# Shaping a nanobody against a bacterial ABM domain

A threonine on a β-strand stands out at this site on a bacterial ABM domain-containing protein. In the starting complex, both its side chain and its backbone formed hydrogen bonds with the nanobody's CDR3 loop. Nearby, a tryptophan from the same loop lay in a hydrophobic pocket between the target's strands and helices.

Target sequence: MKTVVVRYQVKPEAASQNEELIRQVFVQLERERPAGLHYQVFRLQDGLGFLHVASSRGDGPQANPLTTLDAFRNFVANIKERCTEPPQTTLVQLIGKYDGLG

Starting nanobody: QVQLQESGGGLVQAGGSLRLSCAASGRTFSDYIMGWFRQAPGKEREFVAAIDASGGSTYDADSVKGRFAISRDNAKNTVYLQMNSLKPEDTAVYYCAAADDAWSLLLDEEKVYWGQGTQVTVSS

Computed backbone of the complex, before any changes:
Amino acid sequence: MKTVVVRYQVKPEAASQNEELIRQVFVQLERERPAGLHYQVFRLQDGLGFLHVASSRGDGPQANPLTTLDAFRNFVANIKERCTEPPQTTLVQLIGKYDGLG
Amino acid sequence: QVQLQESGGGLVQAGGSLRLSCAASGRTFSDYIMGWFRQAPGKEREFVAAIDASGGSTYDADSVKGRFAISRDNAKNTVYLQMNSLKPEDTAVYYCAAADDAWSLLLDEEKVYWGQGTQVTVSS
């Protein structure tokens, strides 16, 4: 299993567009329900920062299932123009998970 | 660390075909997602195609879908780009790329290992 954390900040005028592009990714995910993906996206309190946490199942380095989605392609298109600085990616290791919101 | 060397570029007539190769040396080739990018004169480098480490999944830019095919041979540490139905707008320097994951390949150039590039020129 591979987990990548993606961080970036968008220009104020691009924030609503960026969020809408991401919402379309989740619309497609809910429709197609690809296996082997855990994916969360957070918009930070300042309204401009975004944090993506994506995990995929695989034997070593693998393209995550998101790259097969047209909505993901639309989100990635022109992302540099929406950002104030280039996005940064970090490979991370899952060392614990607790799912007790009840 | 991986070192990448492209070959197979050249001059071709519109409608023709070329096959690019990228030989990898250094660390284990099978650990990387591989890709091709291209840069036309006066334009920014753009994504063309990517293939996962096993070769089981590919991802193509819309502008080349149906015309270009990426493949890899992990035994030979080589990735290929088969380019068919070439158009003058495909004229560019083509770069081989390697990254640990698709996010880095697409979004974070500092995490990408780049080749030196090979020129493809498509005449009308």
């Amino acid at each position: 299993m591979k987990t990548v954390v993606v961080r970036y900040q968008v220009k104020p005028e691009a924030a609503s567009q960026n969020e809408e592009l991401i919402r379309q990714v989740f619309v497609q995910l809910e429709r197609e329900r690809p296996a082997g993906l855990h994916y969360q996206v957070f918009r930070l309190q300042d309204g401009l920062g975004f944090l993506h946490v994506a995990s995929s199942r695989g034997d070593g380095p693998q393209a995550n299932p998101l790259t097969t989605l047209d909505a993901f392609r639309n989100f990635v298109a022109n992302i540099k123009e929406r950002c104030t600085e280039p996005p940064q990616t970090t490979l991370v290791q899952l060392i614990g998970k607790y799912d007790g919101l009840g | 660390q991986v070192q990448l060397q492209e070959s197979g570029g050249g001059l071709v007539q519109a409608g023709g075909s070329l096959r690019l190769s990228c030989a990898a040396s250094g660390r284990t080739f099978s650990d990387y997602i591989m890709g091709w990018f291209r840069q036309a004169p006066g334009k920014e480098r753009e994504f063309v195609a990517a293939i996962d480490a096993s070769g089981g999944s590919t991802y193509d830019a819309d502008s080349v879908k149906g015309r270009f095919a990426i493949s890899r041979d992990n035994a030979k540490n080589t990735v290929y780009l088969q380019m068919n139905s070439l158009k003058p707008e495909d004229t560019a320097v083509y770069y081989c790329a390697a990254a640990d994951d698709a996010w880095s390949l697409l979004l974070d150039e500092e995490k990408v290992y780049w080749g030196q590039g090979t020129q493809v020129t498509v005449s009308s």

All structures and binding changes described here were predicted by computation, and none was measured. Each mutant was built from and compared with the best design so far, called the reference. Residues are numbered sequentially along each chain, without an antibody numbering scheme.

## 1. A102->F and W103->L

In CDR3, A102 grazed target N64 and T67, while W103 filled the pocket lined by target V4, V6, Y39, H52, A54, L66 and F72. The pair of mutations was predicted to be neutral and was not kept.

L103 reached only V4 and F72 of that lining, but F102 rested against target T67, and binder L107 picked up target V6. Gains outside the tryptophan's position may have offset a less well filled pocket.

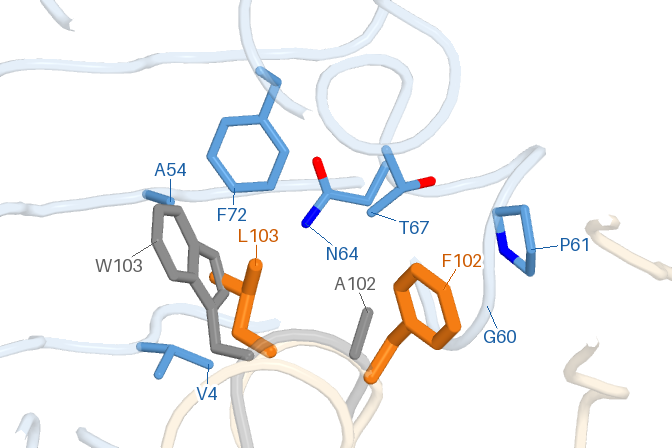
W103->L and A102->F, with old side chains in gray, new ones in orange and target residues, including V4, T67 and F72, in blue. Throughout, dashed lines are the polar contacts of just the one model drawn; some don't hold up in repeat predictions, and the text doesn't count them.

## 2. K111->F

K111 in CDR3 hydrogen-bonded to the backbone of target T89, the strand threonine. With phenylalanine there, the design ranked far worse.

No reliable binding pose emerged. A phenyl ring cannot donate a hydrogen bond as lysine's amine can, so the loop may have lost an anchor.

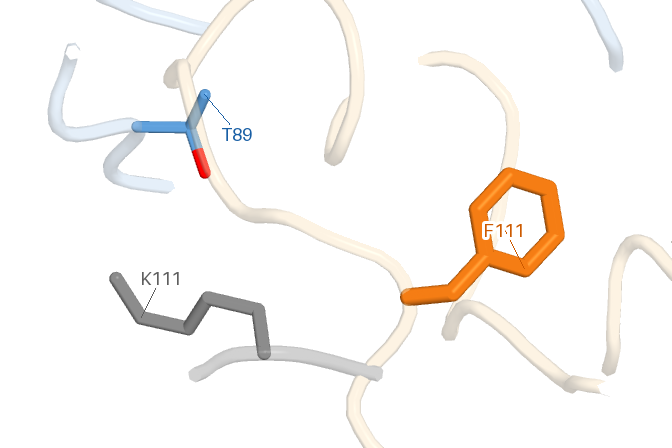
K111->F beside target T89, with the mutant overlaid on the reference pose.

## 3. L107->T

L107 in CDR3 lay against target V76, I79 and P87. The threonine mutant was a far poorer predicted binder.

It could not be placed on the target with confidence. A shorter side chain bearing a hydroxyl is probably a poor match for this nonpolar patch.

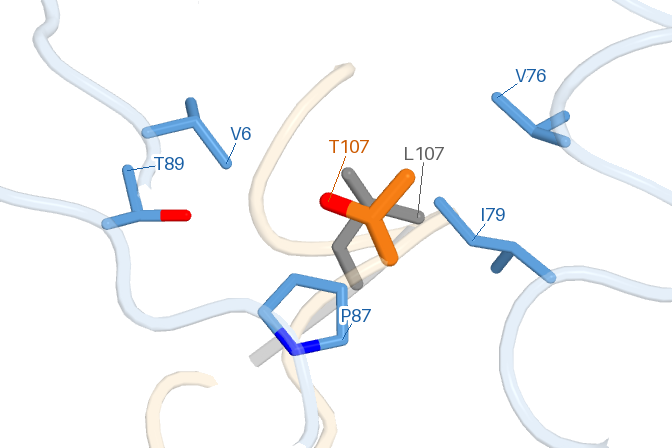
L107->T near target V76, I79 and P87.

## 4. Y32->L, A53->G and A102->F

Y32 in CDR1 had no persistent target contact, A53 in CDR2 leaned on target P61, and A102 brushed target N64 and T67. The modelled interaction got stronger, and this mutant became the reference.

F102 packed against both N64 and T67, whereas L32 and G53 made no lasting contact. The ring's added surface is a plausible explanation, but its share cannot be separated from those of the other mutations.

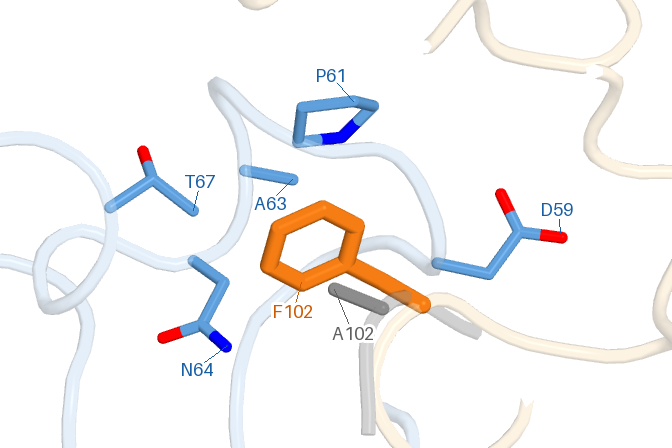
A102->F near target P61, N64 and T67.

## 5. F102->I

The newly installed F102 covered target N64 and T67. Exchanging it for isoleucine was computed to be highly unfavorable.

The mutant's pose was uncertain. Hydrophobicity alone seems insufficient here, and a flat ring may fit this surface better than a β-branched side chain.

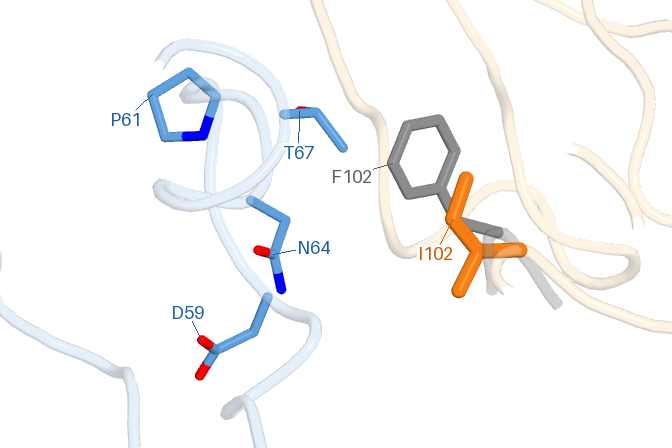
F102->I beside target N64 and T67.

## 6. S57->T

S57 in CDR2 only skimmed target Q62 and A63. The mutant ranked about the same, so serine stayed.

T57 made a similarly faint contact, now with target T67. The extra methyl group apparently found little to bury itself against.

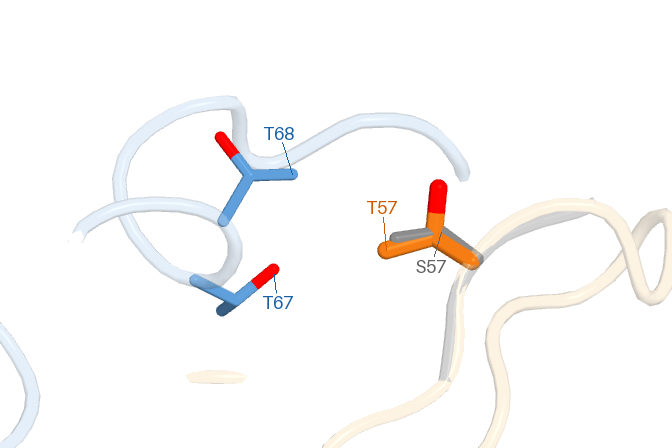
S57->T near target T67 and T68, with the reference overlaid on the mutant's pose.

## 7. Y59->N and W103->F

Y59 in CDR2 rested on target T67 and R73, and W103 occupied the pocket. Together, the mutations weakened the modelled interaction.

N59 scarcely reached target T67 and T68. F103 retained most of the pocket contacts but lost target Y39. Both side chains had become smaller, and either loss of packing could have been responsible.

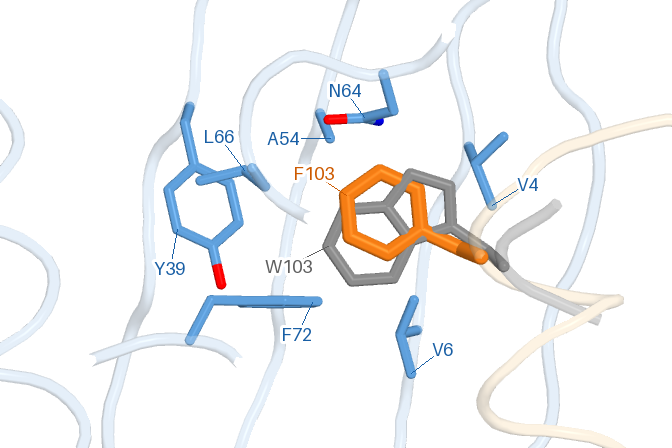
W103->F among target V4, V6, Y39, L66 and F72.

## 8. D100->P and F102->A

The backbone of CDR3's D100 hydrogen-bonded to target K2, while F102 lay on target N64 and T67. This combination was predicted to be deleterious.

P100 preserved the backbone bond, but A102 was left with only glancing contacts. Losing the ring is a likely cause, although proline may also have strained the loop.

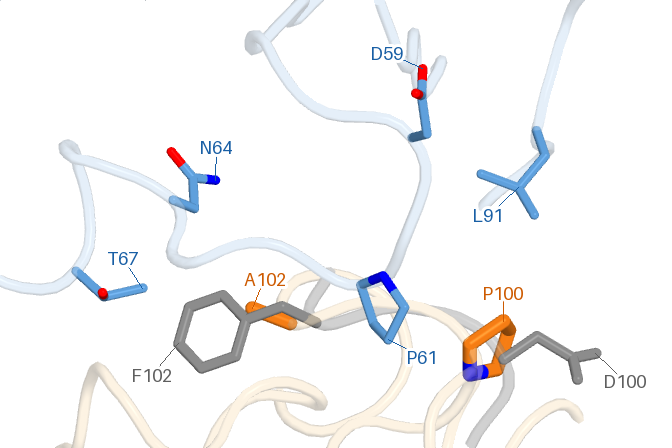
F102->A and D100->P with target D59, N64, T67 and L91.

## 9. E109->W

E109 in CDR3 formed a salt bridge with target K80. Tryptophan left predicted binding essentially unchanged and was not carried forward.

W109 packed against K80, and the backbone of binder L107 gained a hydrogen bond to the same lysine. These contacts may have made up for the lost charge pair.

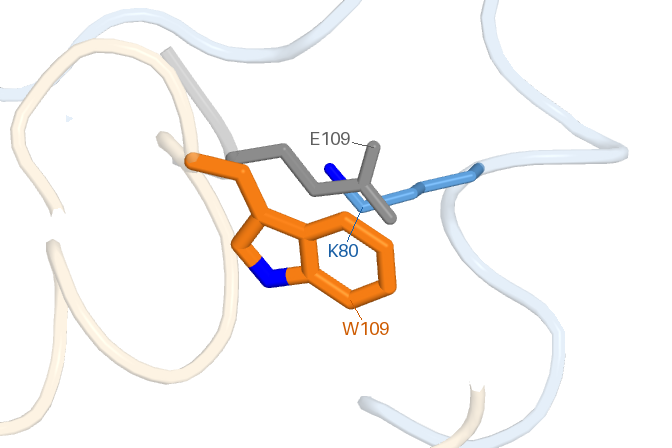
E109->W beside target K80.

## 10. A50->G and D101->Y

A50 in CDR2 made no consistent contact with the target, and D101 in CDR3 touched target V4. The double mutant ranked far worse.

Without a trustworthy pose, contacts could not explain the drop. Tyrosine may have been too bulky, or glycine may have loosened the base of CDR2.

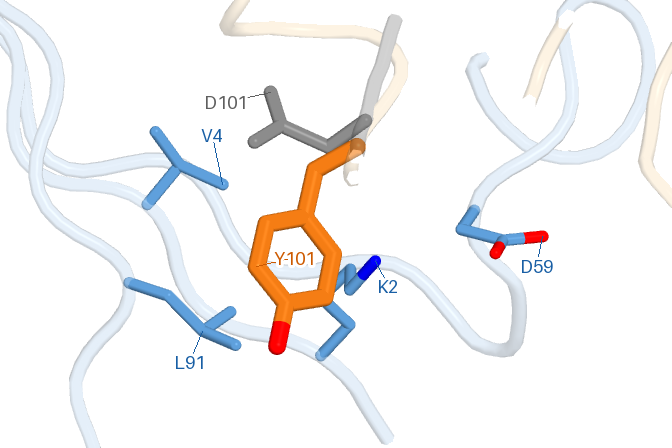
D101->Y near target K2, V4 and L91, with the mutant overlaid on the reference pose.

## 11. S57->L, L107->V and K111->S

S57 grazed target Q62 and A63, L107 sat against target I79 and P87, and K111 bonded to the backbone of target T89. The modelled interaction became much weaker.

The nanobody shifted, with L57 meeting target A63 and binder W103 adding target H52 and F75. However, V107 no longer reached I79, and S111 lost the bond to T89. Both losses echo the single mutations at 107 and 111, though neither can take sole blame.

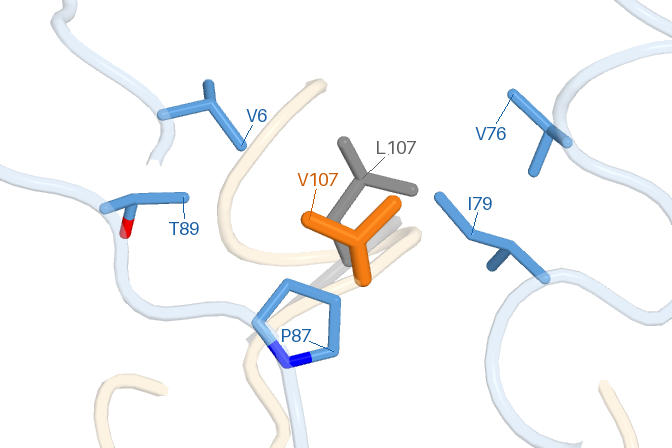
L107->V near target I79, P87 and T89.

## 12. I33->A

I33 in CDR1 had no stable contact with the target. Trimming it to alanine gave a better predicted binder, which became the reference.

A33 did not engage the target either, but binder S57 gained a hydrogen bond to the backbone of target N64. The effect was probably indirect, with less bulk allowing the neighboring CDR2 to settle differently.

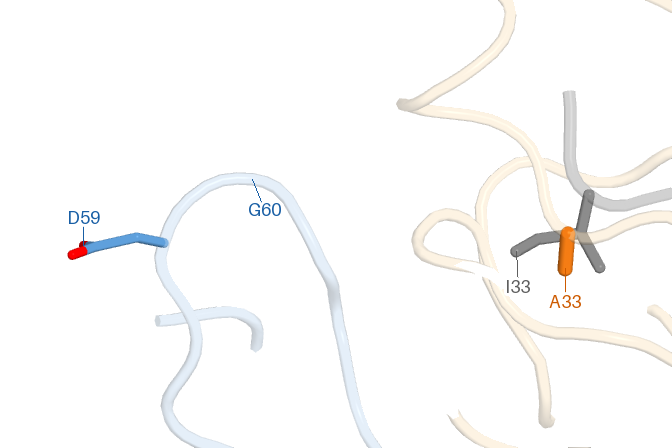
I33->A with target D59 and G60.

## 13. D52->S, F102->L and L107->I

D52 in CDR2 lightly touched target A63 and N64, F102 lay on target T67, and L107 met target I79 and P87. The set was predicted to be strongly deleterious.

S52 lost steady contact, and L102 only brushed N64 and T67. I107 kept P87 but traded I79 for target V6 and T89, while binder D101 came away from target V4. Even modest changes of shape may have upset CDR3's fit, although the CDR2 mutation could also have contributed.

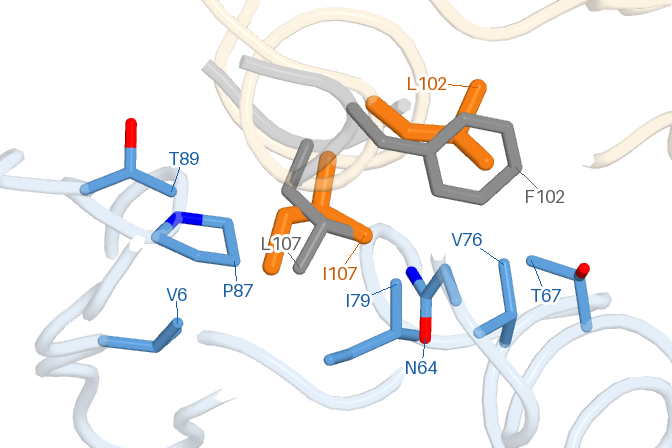
L107->I and F102->L with target V6, T67, I79 and P87.

## 14. D52->E and D101->E

D52 only just reached target A63 and N64, and D101 rested on target V4. Lengthening both acids by a methylene group was computed to be favorable, making this the new reference.

E52 packed against A63 and N64 and hydrogen-bonded to the latter. E101 kept V4, added target L91 and hydrogen-bonded to target T89. Elsewhere, binder S54 met target D59, and binder Y59 and L106 met target F72. Extra reach at unchanged charge probably helped, though neither mutation was tested alone.

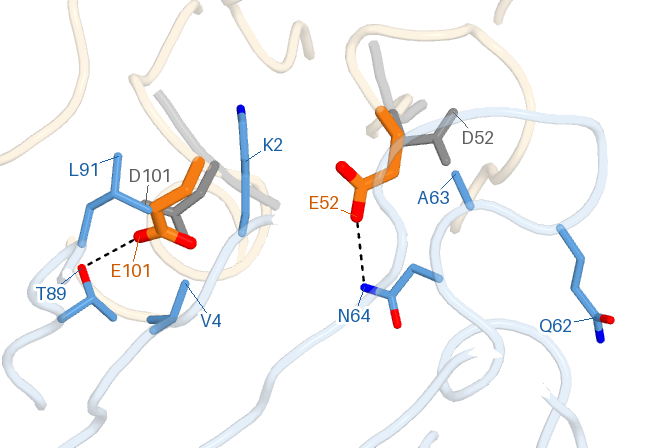
D101->E and D52->E with target V4, A63, N64, T89 and L91.

## 15. S54->Y and S104->T

S54 in CDR2 sat against target D59, and S104 in CDR3 hydrogen-bonded to target T89. The mutant ranked worse than the reference.

Y54 contacted target G60 instead, and T104 kept its bond. Yet binder E101 lost its own bond to T89, and binder Y59 left target F72. Added bulk at either position may have nudged these other residues out of place.

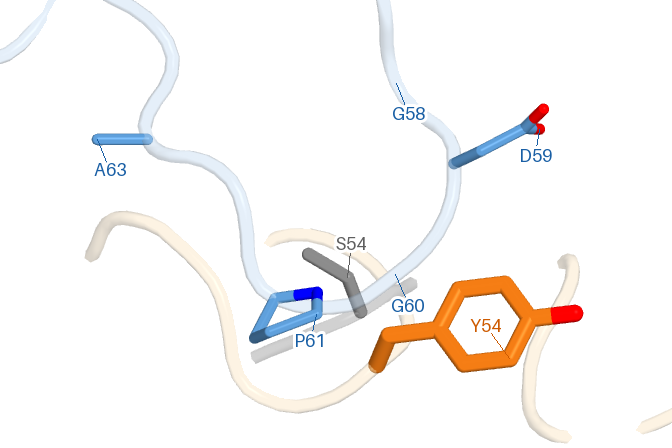
S54->Y near target D59, G60 and P61.

## 16. Y59->D and F102->S

Binder Y59 spanned target T67, F72 and R73, and F102 also pressed on T67. Replacing both rings produced a much poorer predicted binder.

No dependable pose was found. Small polar side chains presumably could not replace the aromatic packing on this helical face.

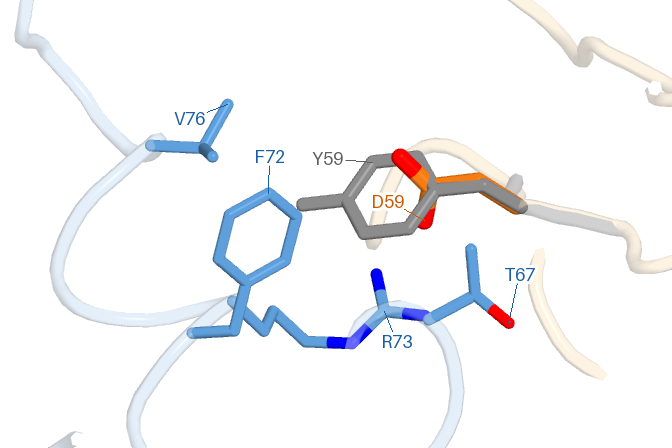
Y59->D near target T67, F72 and R73, with the mutant overlaid on the reference pose.

## What this target wants from a binder

The best design was mutant 14, carrying Y32->L, I33->A, D52->E, A53->G, D101->E and A102->F. It ranked far better than the starting nanobody, and its interface was predicted with confidence.

Final nanobody: QVQLQESGGGLVQAGGSLRLSCAASGRTFSDLAMGWFRQAPGKEREFVAAIEGSGGSTYDADSVKGRFAISRDNAKNTVYLQMNSLKPEDTAVYYCAAADEFWSLLLDEEKVYWGQGTQVTVSS

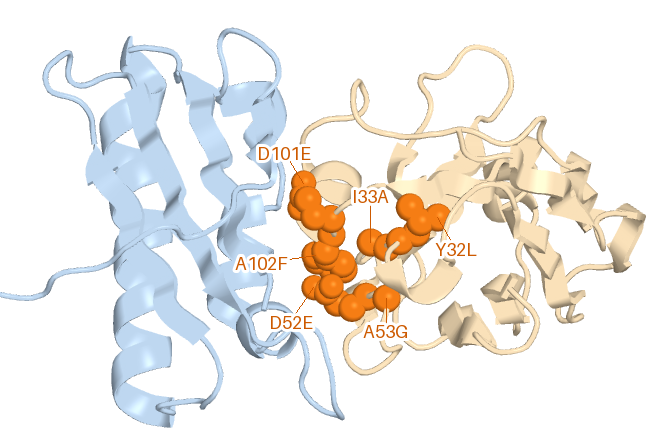
The final complex, with the target in pale blue, the binder in pale orange and side chains that differ from the start as orange spheres.

The predictions favor a closely fitted hydrophobic center in CDR3: W103 in the pocket, F102 on target T67, and L107 against target I79 and P87. Binder Y59 adds another ring on the helical face. The evidence is firmest for F102 and L107, where single replacements were very costly. W103 and Y59 were changed only in combinations, one of which tolerated leucine at 103.

Around that center, the predictions favor polar side chains that can reach their partners. Binder E101, S104, D108 and K111 hydrogen-bonded to target T89, while E52 and S57 engaged the target loop at N64. A small residue at binder position 33 seems to help indirectly. Binder D60 and D62 paired with target R73 but were never varied, and E109's salt bridge to target K80 was replaceable by tryptophan packing.

The predictions argue against giving up the ring at 102, putting short or β-branched residues at 107, or sacrificing the hydrogen bond at 111. More tentatively, since these changes came with others, they also disfavor small polar residues at 59 and tyrosine at 54 or 101.